The starting design is a 64-residue minibinder that sits against the Gnk2-homologous domain of putative cysteine-rich repeat secretory protein 23 from Arabidopsis thaliana.

Target: LPEQFLYFNAKDVSGDAKSFNEKTRTLLYKLKEKASSKENIPNKKNYLYATGEESLGKMKLYAMVQCTQDLSIKNCNVCLNWILGKLPKCCNDKQGGRFLSTSCNFRYELYLF

Starting design: MSKKLRKRRKLLRELAKAVEKVAKEEGIEGFKSYEINGIKVEVPDYTSVPDKIAREYWQKIQKV

Predicted starting complex, target first:
Amino acid sequence: LPEQFLYFNAKDVSGDAKSFNEKTRTLLYKLKEKASSKENIPNKKNYLYATGEESLGKMKLYAMVQCTQDLSIKNCNVCLNWILGKLPKCCNDKQGGRFLSTSCNFRYELYLF
Amino acid sequence: MSKKLRKRRKLLRELAKAVEKVAKEEGIEGFKSYEINGIKVEVPDYTSVPDKIAREYWQKIQKV
């Protein structure tokens, strides 16, 4: 398996962690669909890259997903599905996280990055 | 495995070492070990140092 690098915010979210984890997952998977959409055109600014945000009451969740520009749309989708599948083990309850693989990465935080 | 993927894997290993070195130089003692698919990952108890280094290494990975 390819080498991977992961880091996450040491602070846990306060309040309803299940809701936070669910919203984080939903946003990241939405961005995966956006980044690996069939309407993407190679060499465009946002090719295989998507960002977004979600309001969480008084807080905002910010996220991004990204693949290396040499991937096809299909392989970007595969790569992002693979690393996003790690969310329960890497990142549940954490205020932020970043997971890098050889071909794709994701990040989420409670601040704009 | 392709030459590109091998170089990118090496860059990820270098990233992990770079983060560890900086954390030790700044006197940060706490790391959390984590394993994903047989790969051990050490996560320092801060985000700013790995953030800068991770951004630099992703750009290197892109350019391979």

All structures and binding changes here are computed, and none is confirmed by measurement.

The binder's first helix pairs K4 and R8 with target D70 and rests L15, A16 and V19 on target F5. Its second strand puts V43 against target F8. On its second helix, D51 forms salt bridges with target R98 and R107, while W58 nestles among target Q66, T68, L100, C104 and N105. Each round edits the running best, initially this design.

Round 1. If P50K were made, would binding to the target suffer?

Prediction: Yes, binding would suffer, and the edit is dropped. The proline, in the second helix, lies against target Y7, whereas lysine meets target F8. A flexible, charged side chain may suit this aromatic patch poorly.

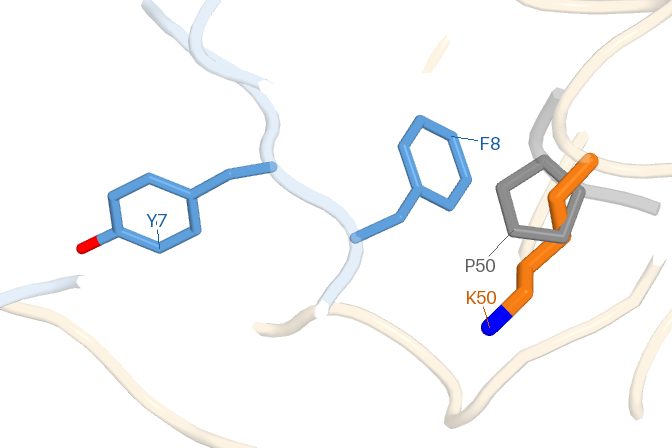
P50K near target Y7 and F8, with the old side chain gray, the new one orange and target residues blue. Dashes in these pictures mark polar contacts in a single prediction; the text counts only contacts that most of the models share.

Round 2. If you tried I36E, what outcome for binding would you anticipate?

Prediction: Essentially no change, so the starting design stays. This loop position trades a nonpolar contact with target L6 for a hydrogen bond to target Y62. The binder shifts, and new contacts with target K11, K58 and Y111 may compensate.

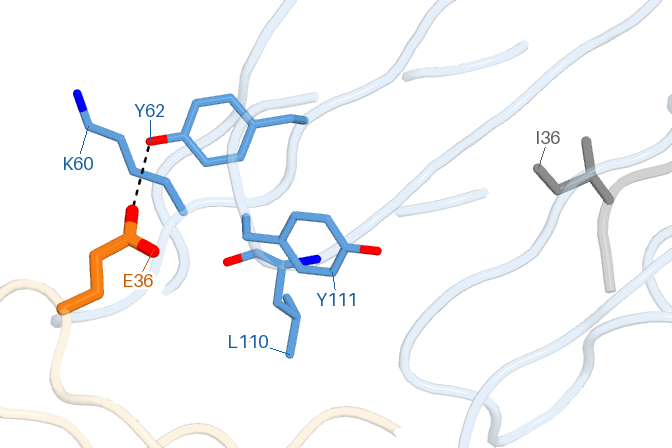
I36E near target K60, Y62, L110 and Y111, with the old binder laid onto the new pose.

Round 3. Does R8K weaken the interaction with the target?

Prediction: No, the interaction is essentially unaffected, and the edit is not kept. Lysine preserves the positive charge, the salt bridge to target D70 and the packing on target T68 and T102. It adds a hydrogen bond to target T68, while binder K4 loses its salt bridge.

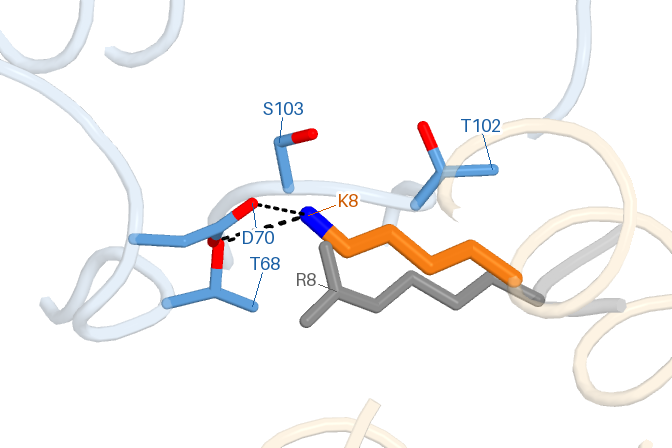
R8K near target T68, D70, T102 and S103.

Round 4. True or false: the K40F variant would outperform the running best in binding the target.

Prediction: True, and it becomes the running best. Lysine on the second strand has no lasting partner, but phenylalanine packs against target Y7. Binder I39 gains a backbone hydrogen bond with target F5, and binder V41 meets target F8. The nonpolar ring plausibly helps the two strands lie together.

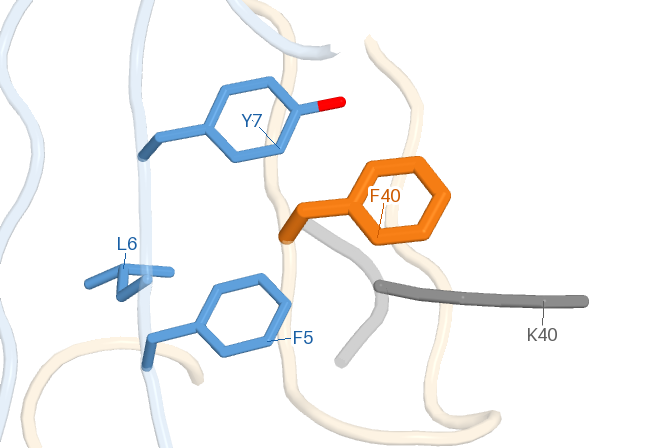
K40F near target F5, L6 and Y7, with the old binder laid onto the new pose.

Round 5. If N37G+E42Q+Y46D were made, would binding suffer?

Prediction: No, it would hold steady, and none of the edits is kept. In the loops, binder G37 gains a backbone hydrogen bond with target Q4, while D46 touches target Y111 in place of the tyrosine's contacts with target F8, N9 and E109. Binder strand position 42 swaps a salt bridge with target K94 for hydrogen bonds to target N9 and A10. Gains and losses may cancel.

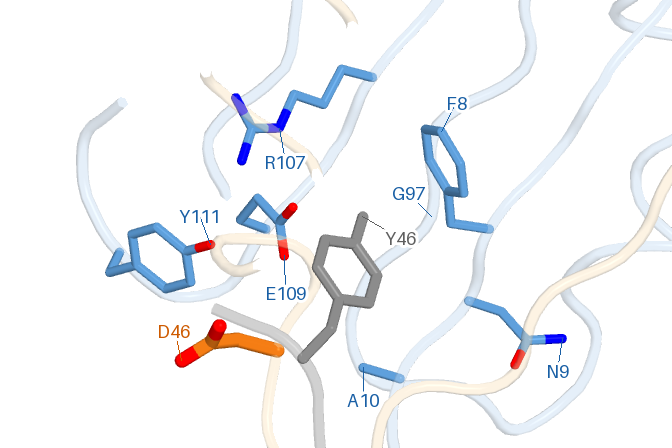
Y46D near target F8, N9, E109 and Y111.

Round 6. What would you anticipate for binding from S33V?

Prediction: Essentially no change, so serine stays. Neither side chain at this first-strand position holds a contact with the target, which probably explains the tie.

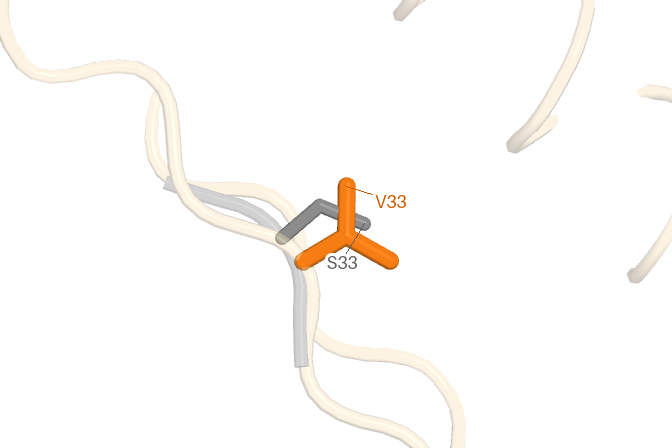
S33V, with no target residue close enough to draw.

Round 7. Does R55Y weaken the interaction?

Prediction: No, it is essentially unaffected, and arginine stays. This second-helix arginine sits near the like charges of target R98 and R107, while tyrosine only grazes target R98. Any relief from repulsion may be offset elsewhere, as binder I39 loses its backbone bond and binder F40 leaves target Y7.

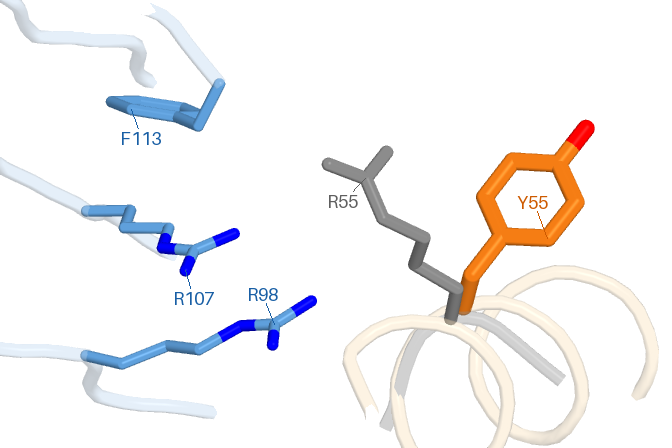
R55Y near target R98, R107 and F113.

Round 8. True or false: Y46L+T47E+Q62V would bind better than the running best.

Prediction: False, the two would tie, and the edits are set aside. In the binder's loop, L46 merely brushes target N9, and E47 reaches target Y111 but approaches the like charge of target E109. On the second helix, V62 loses glutamine's contacts with target T68 and Q69. The contacts do not clearly explain why these losses cost so little.

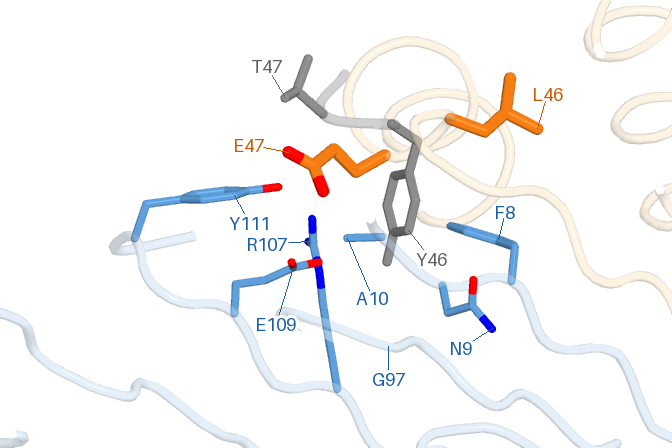
Y46L and T47E near target F8, N9, E109 and Y111.

Round 9. If F40Y+V41T+Q62T were made, would binding suffer?

Prediction: Yes, it would suffer, so the running best stands. The binder shifts: its residue 40 moves from target Y7 to Q4, and its residue 41 switches backbone partner from target Y7 to L6. Binder T62 has no steady contact. More polar side chains may unsettle the strand pairing, but no single edit can be blamed.

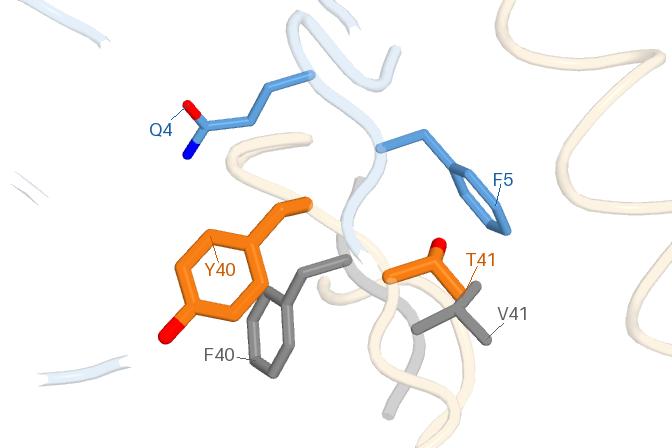
V41T and F40Y near target Q4 and F5, with the old binder laid onto the new pose.

Round 10. If you tried F40I, what outcome would you anticipate?

Prediction: Essentially no change in binding, so phenylalanine stays. Isoleucine keeps the contact with target Y7 and also meets target F5. This suggests that nonpolar bulk is enough here, with or without a ring.

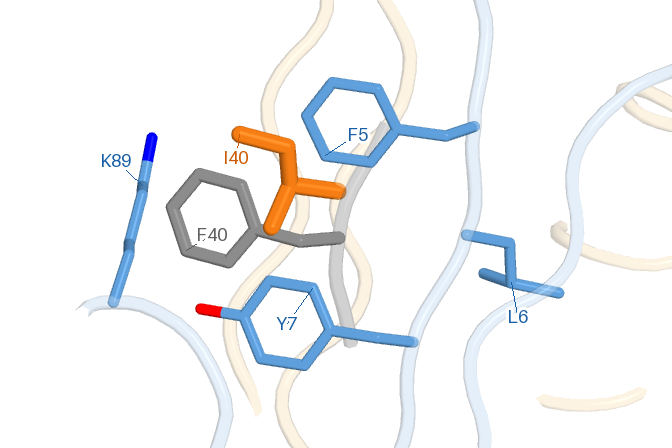
F40I near target F5, L6, Y7 and K89.

Round 11. Does K4H weaken the interaction?

Prediction: No, it is essentially unaffected, and lysine stays. Histidine on the first helix gives up the salt bridge and scarcely reaches target D70. The bridge seems dispensable, perhaps because binder R8 pairs with the same aspartate.

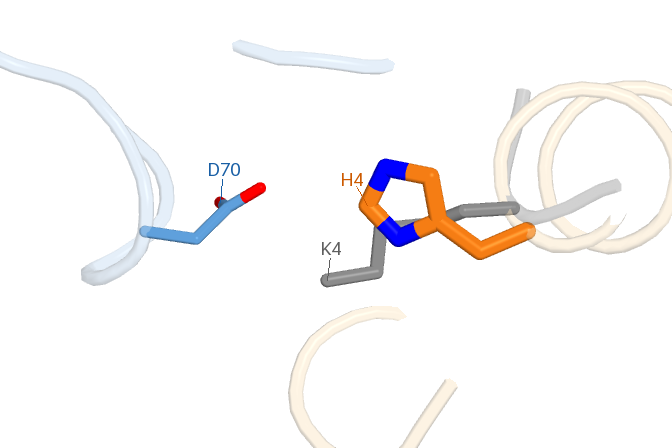
K4H near target D70.

Round 12. True or false: T47M would outperform the running best in binding.

Prediction: False, the two would tie, and the edit is dropped. Neither threonine nor methionine in this loop steadily touches the target, so the added nonpolar surface apparently goes unused.

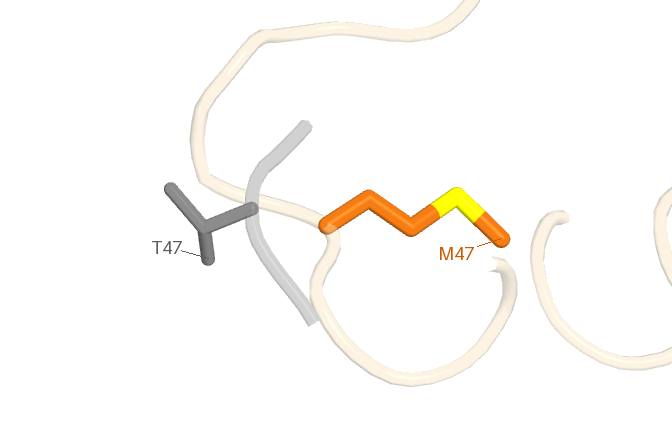
T47M, with the old binder laid onto the new pose and no target residue close enough to draw.

Round 13. If Y46V+P50M+D51M were made, would binding suffer?

Prediction: No, it would improve slightly, and all three edits join K40F in the running best. Binder V46 still touches target F8 but loses the tyrosine's contacts with target N9 and E109. Binder M50 rests on target F8, which proline only grazes. Binder M51 replaces salt bridges to target R98 and R107 with packing against those arginines and target F8. Arginine offers a nonpolar stem as well as a charge, so methionine may cover this patch well, though the edits' separate shares are unresolved.

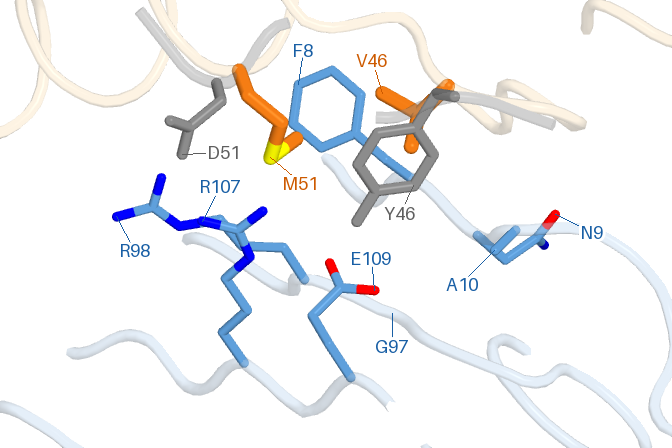
Y46V and D51M near target F8, N9, R98, R107 and E109.

Round 14. What outcome for binding would you anticipate from M1L?

Prediction: Essentially no change, so methionine stays. Both side chains at the binder's tip lie against target L1, and their similar size and nonpolar character probably make them interchangeable.

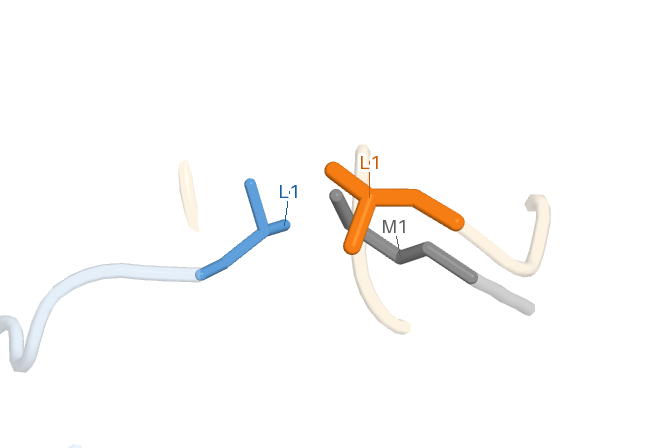
Binder edit M1L near target L1.

Round 15. Does P44Y weaken the interaction?

Prediction: No, it is essentially unaffected, and proline stays. Tyrosine on the second strand turns a glancing contact with target N9 into packing, and binder V41 and V43 gain backbone bonds with target F5 and Y7. Binder L12 leaves target F5, but the contacts do not readily explain the tie.

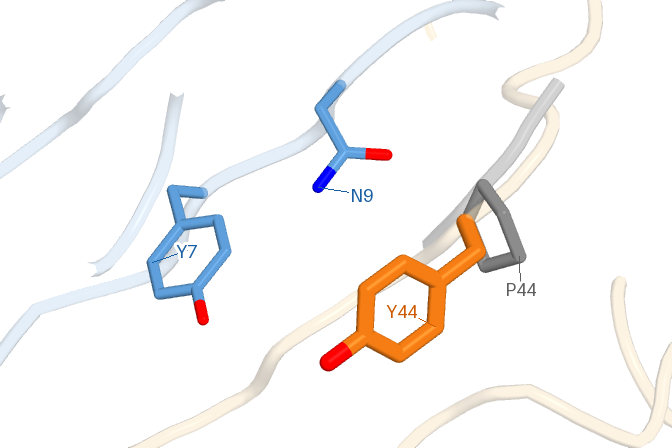
P44Y near target Y7 and N9.

Round 16. True or false: R8K, made on the present running best, would improve binding.

Prediction: False, it would underperform by a wide margin and is dropped. Arginine engages target T68, D70 and T102, while the lysine variant cannot be placed reliably on the target. The same edit is neutral in round 3, so tolerance appears to depend on the rest of the binder, for reasons the contacts do not reveal.

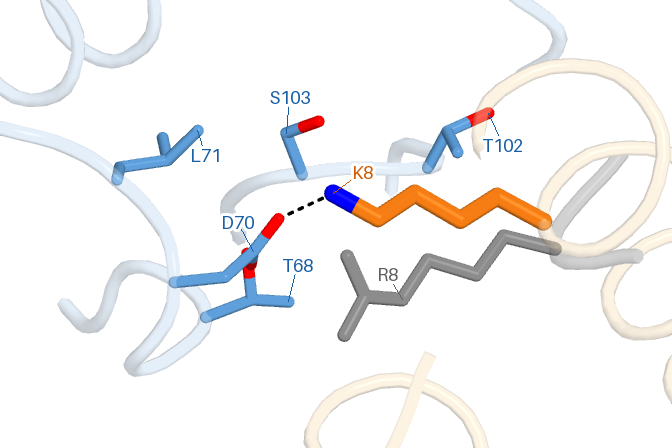
R8K near target T68, D70, L71, T102 and S103.

Round 17. If R8L were made, would binding suffer?

Prediction: Yes, it would suffer greatly, so arginine stays. No trustworthy bound arrangement emerges. Leucine cannot form the salt bridge to target D70, but since lysine also fares badly in this design, arginine's reach and shape may matter along with its charge.

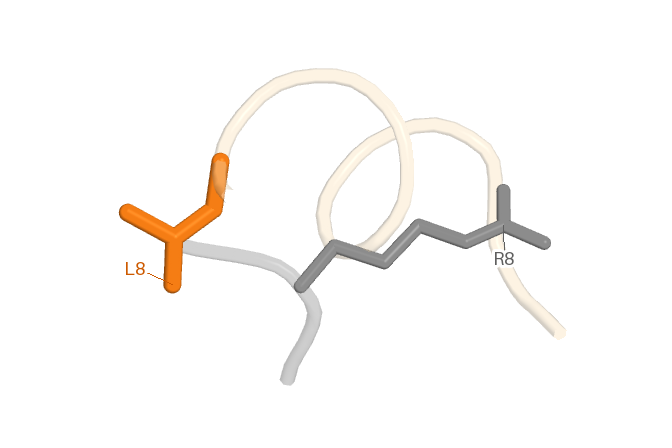
R8L, with the old binder laid onto the new pose and no target residue drawn.

Round 18. If you tried V46Y, what outcome would you anticipate?

Prediction: An improvement in binding, giving a new running best. Valine touches only target F8, whereas the restored tyrosine spans target F8, N9, A10 and E109 and hydrogen-bonds to that glutamate. Binder V41 and V43 also gain backbone bonds. This lone edit shows a preference that the combinations in rounds 5, 8 and 13 may mask, probably for a broad ring with a polar tip.

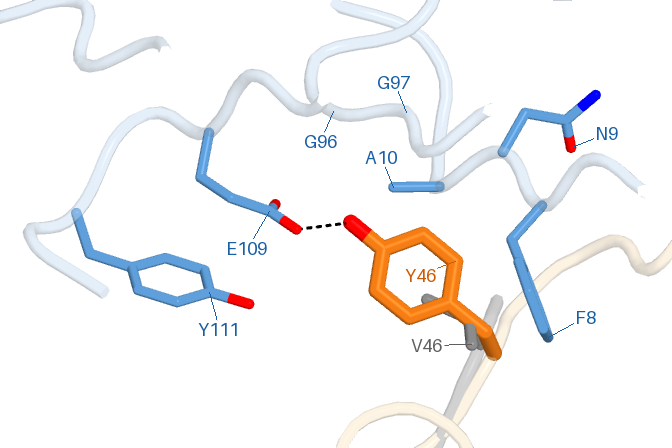
V46Y near target F8, N9, A10 and E109.

Round 19. Does E42Y weaken the interaction?

Prediction: Yes, it weakens it greatly, and glutamate stays. Binder E42 packs against target Y7 and hydrogen-bonds to it, while tyrosine meets target F8 instead. Binder R9 changes partners, and binder L15 leaves target L6. Since glutamine is tolerated among the edits of round 5, the ring's bulk is a likelier cause than the lost charge.

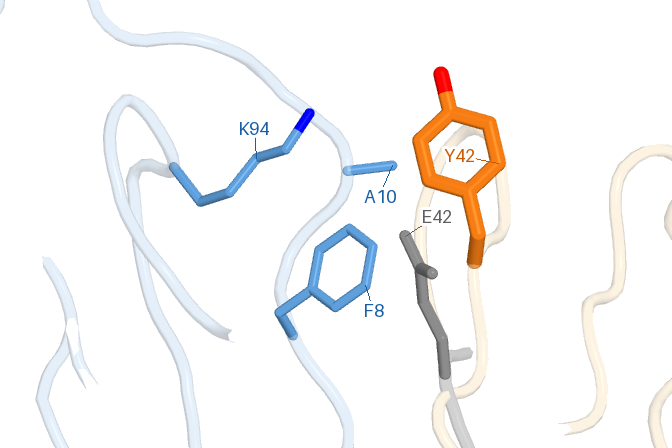
E42Y near target F8, A10 and K94.

The overall best is the design from round 18. It differs from the start by K40F+P50M+D51M and is predicted to bind far better, with a confidently modelled interface.

Final design: MSKKLRKRRKLLRELAKAVEKVAKEEGIEGFKSYEINGIFVEVPDYTSVMMKIAREYWQKIQKV

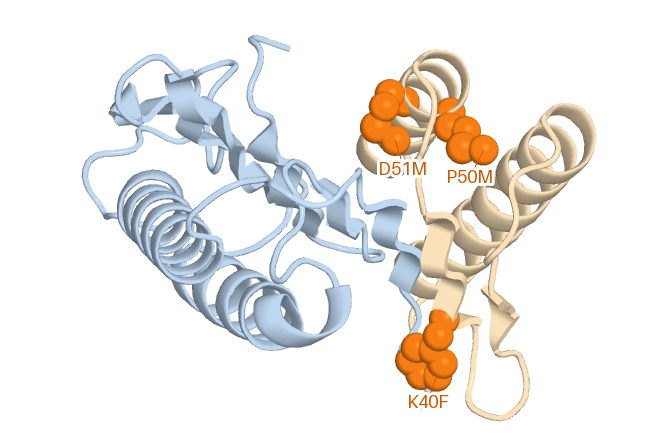
The whole final complex, with the target pale blue, the binder pale orange and side chains that differ from the start as orange spheres.

The predictions favor a binder that pairs its backbone, through I39, V41, V43 and D45, with target F5, Y7 and N9. Along that stretch they favor a nonpolar side chain such as phenylalanine or isoleucine at binder position 40, which finally rests on target E3 and F5. They also favor glutamate at binder position 42, against target Y7, and tyrosine at 46, spanning target F8 and E109.

On the binder's helices, they favor arginine at position 8, facing target D70, and, more tentatively, methionines at 50 and 51 near target F8. Binder L12 stays near target T102, and binder W58 packs broadly around target Q66 and L100, though neither is tested by an edit. The predictions argue against replacing binder R8, placing lysine at 50 or tyrosine at 42, and combining more polar residues at 40 and 41 with threonine at 62.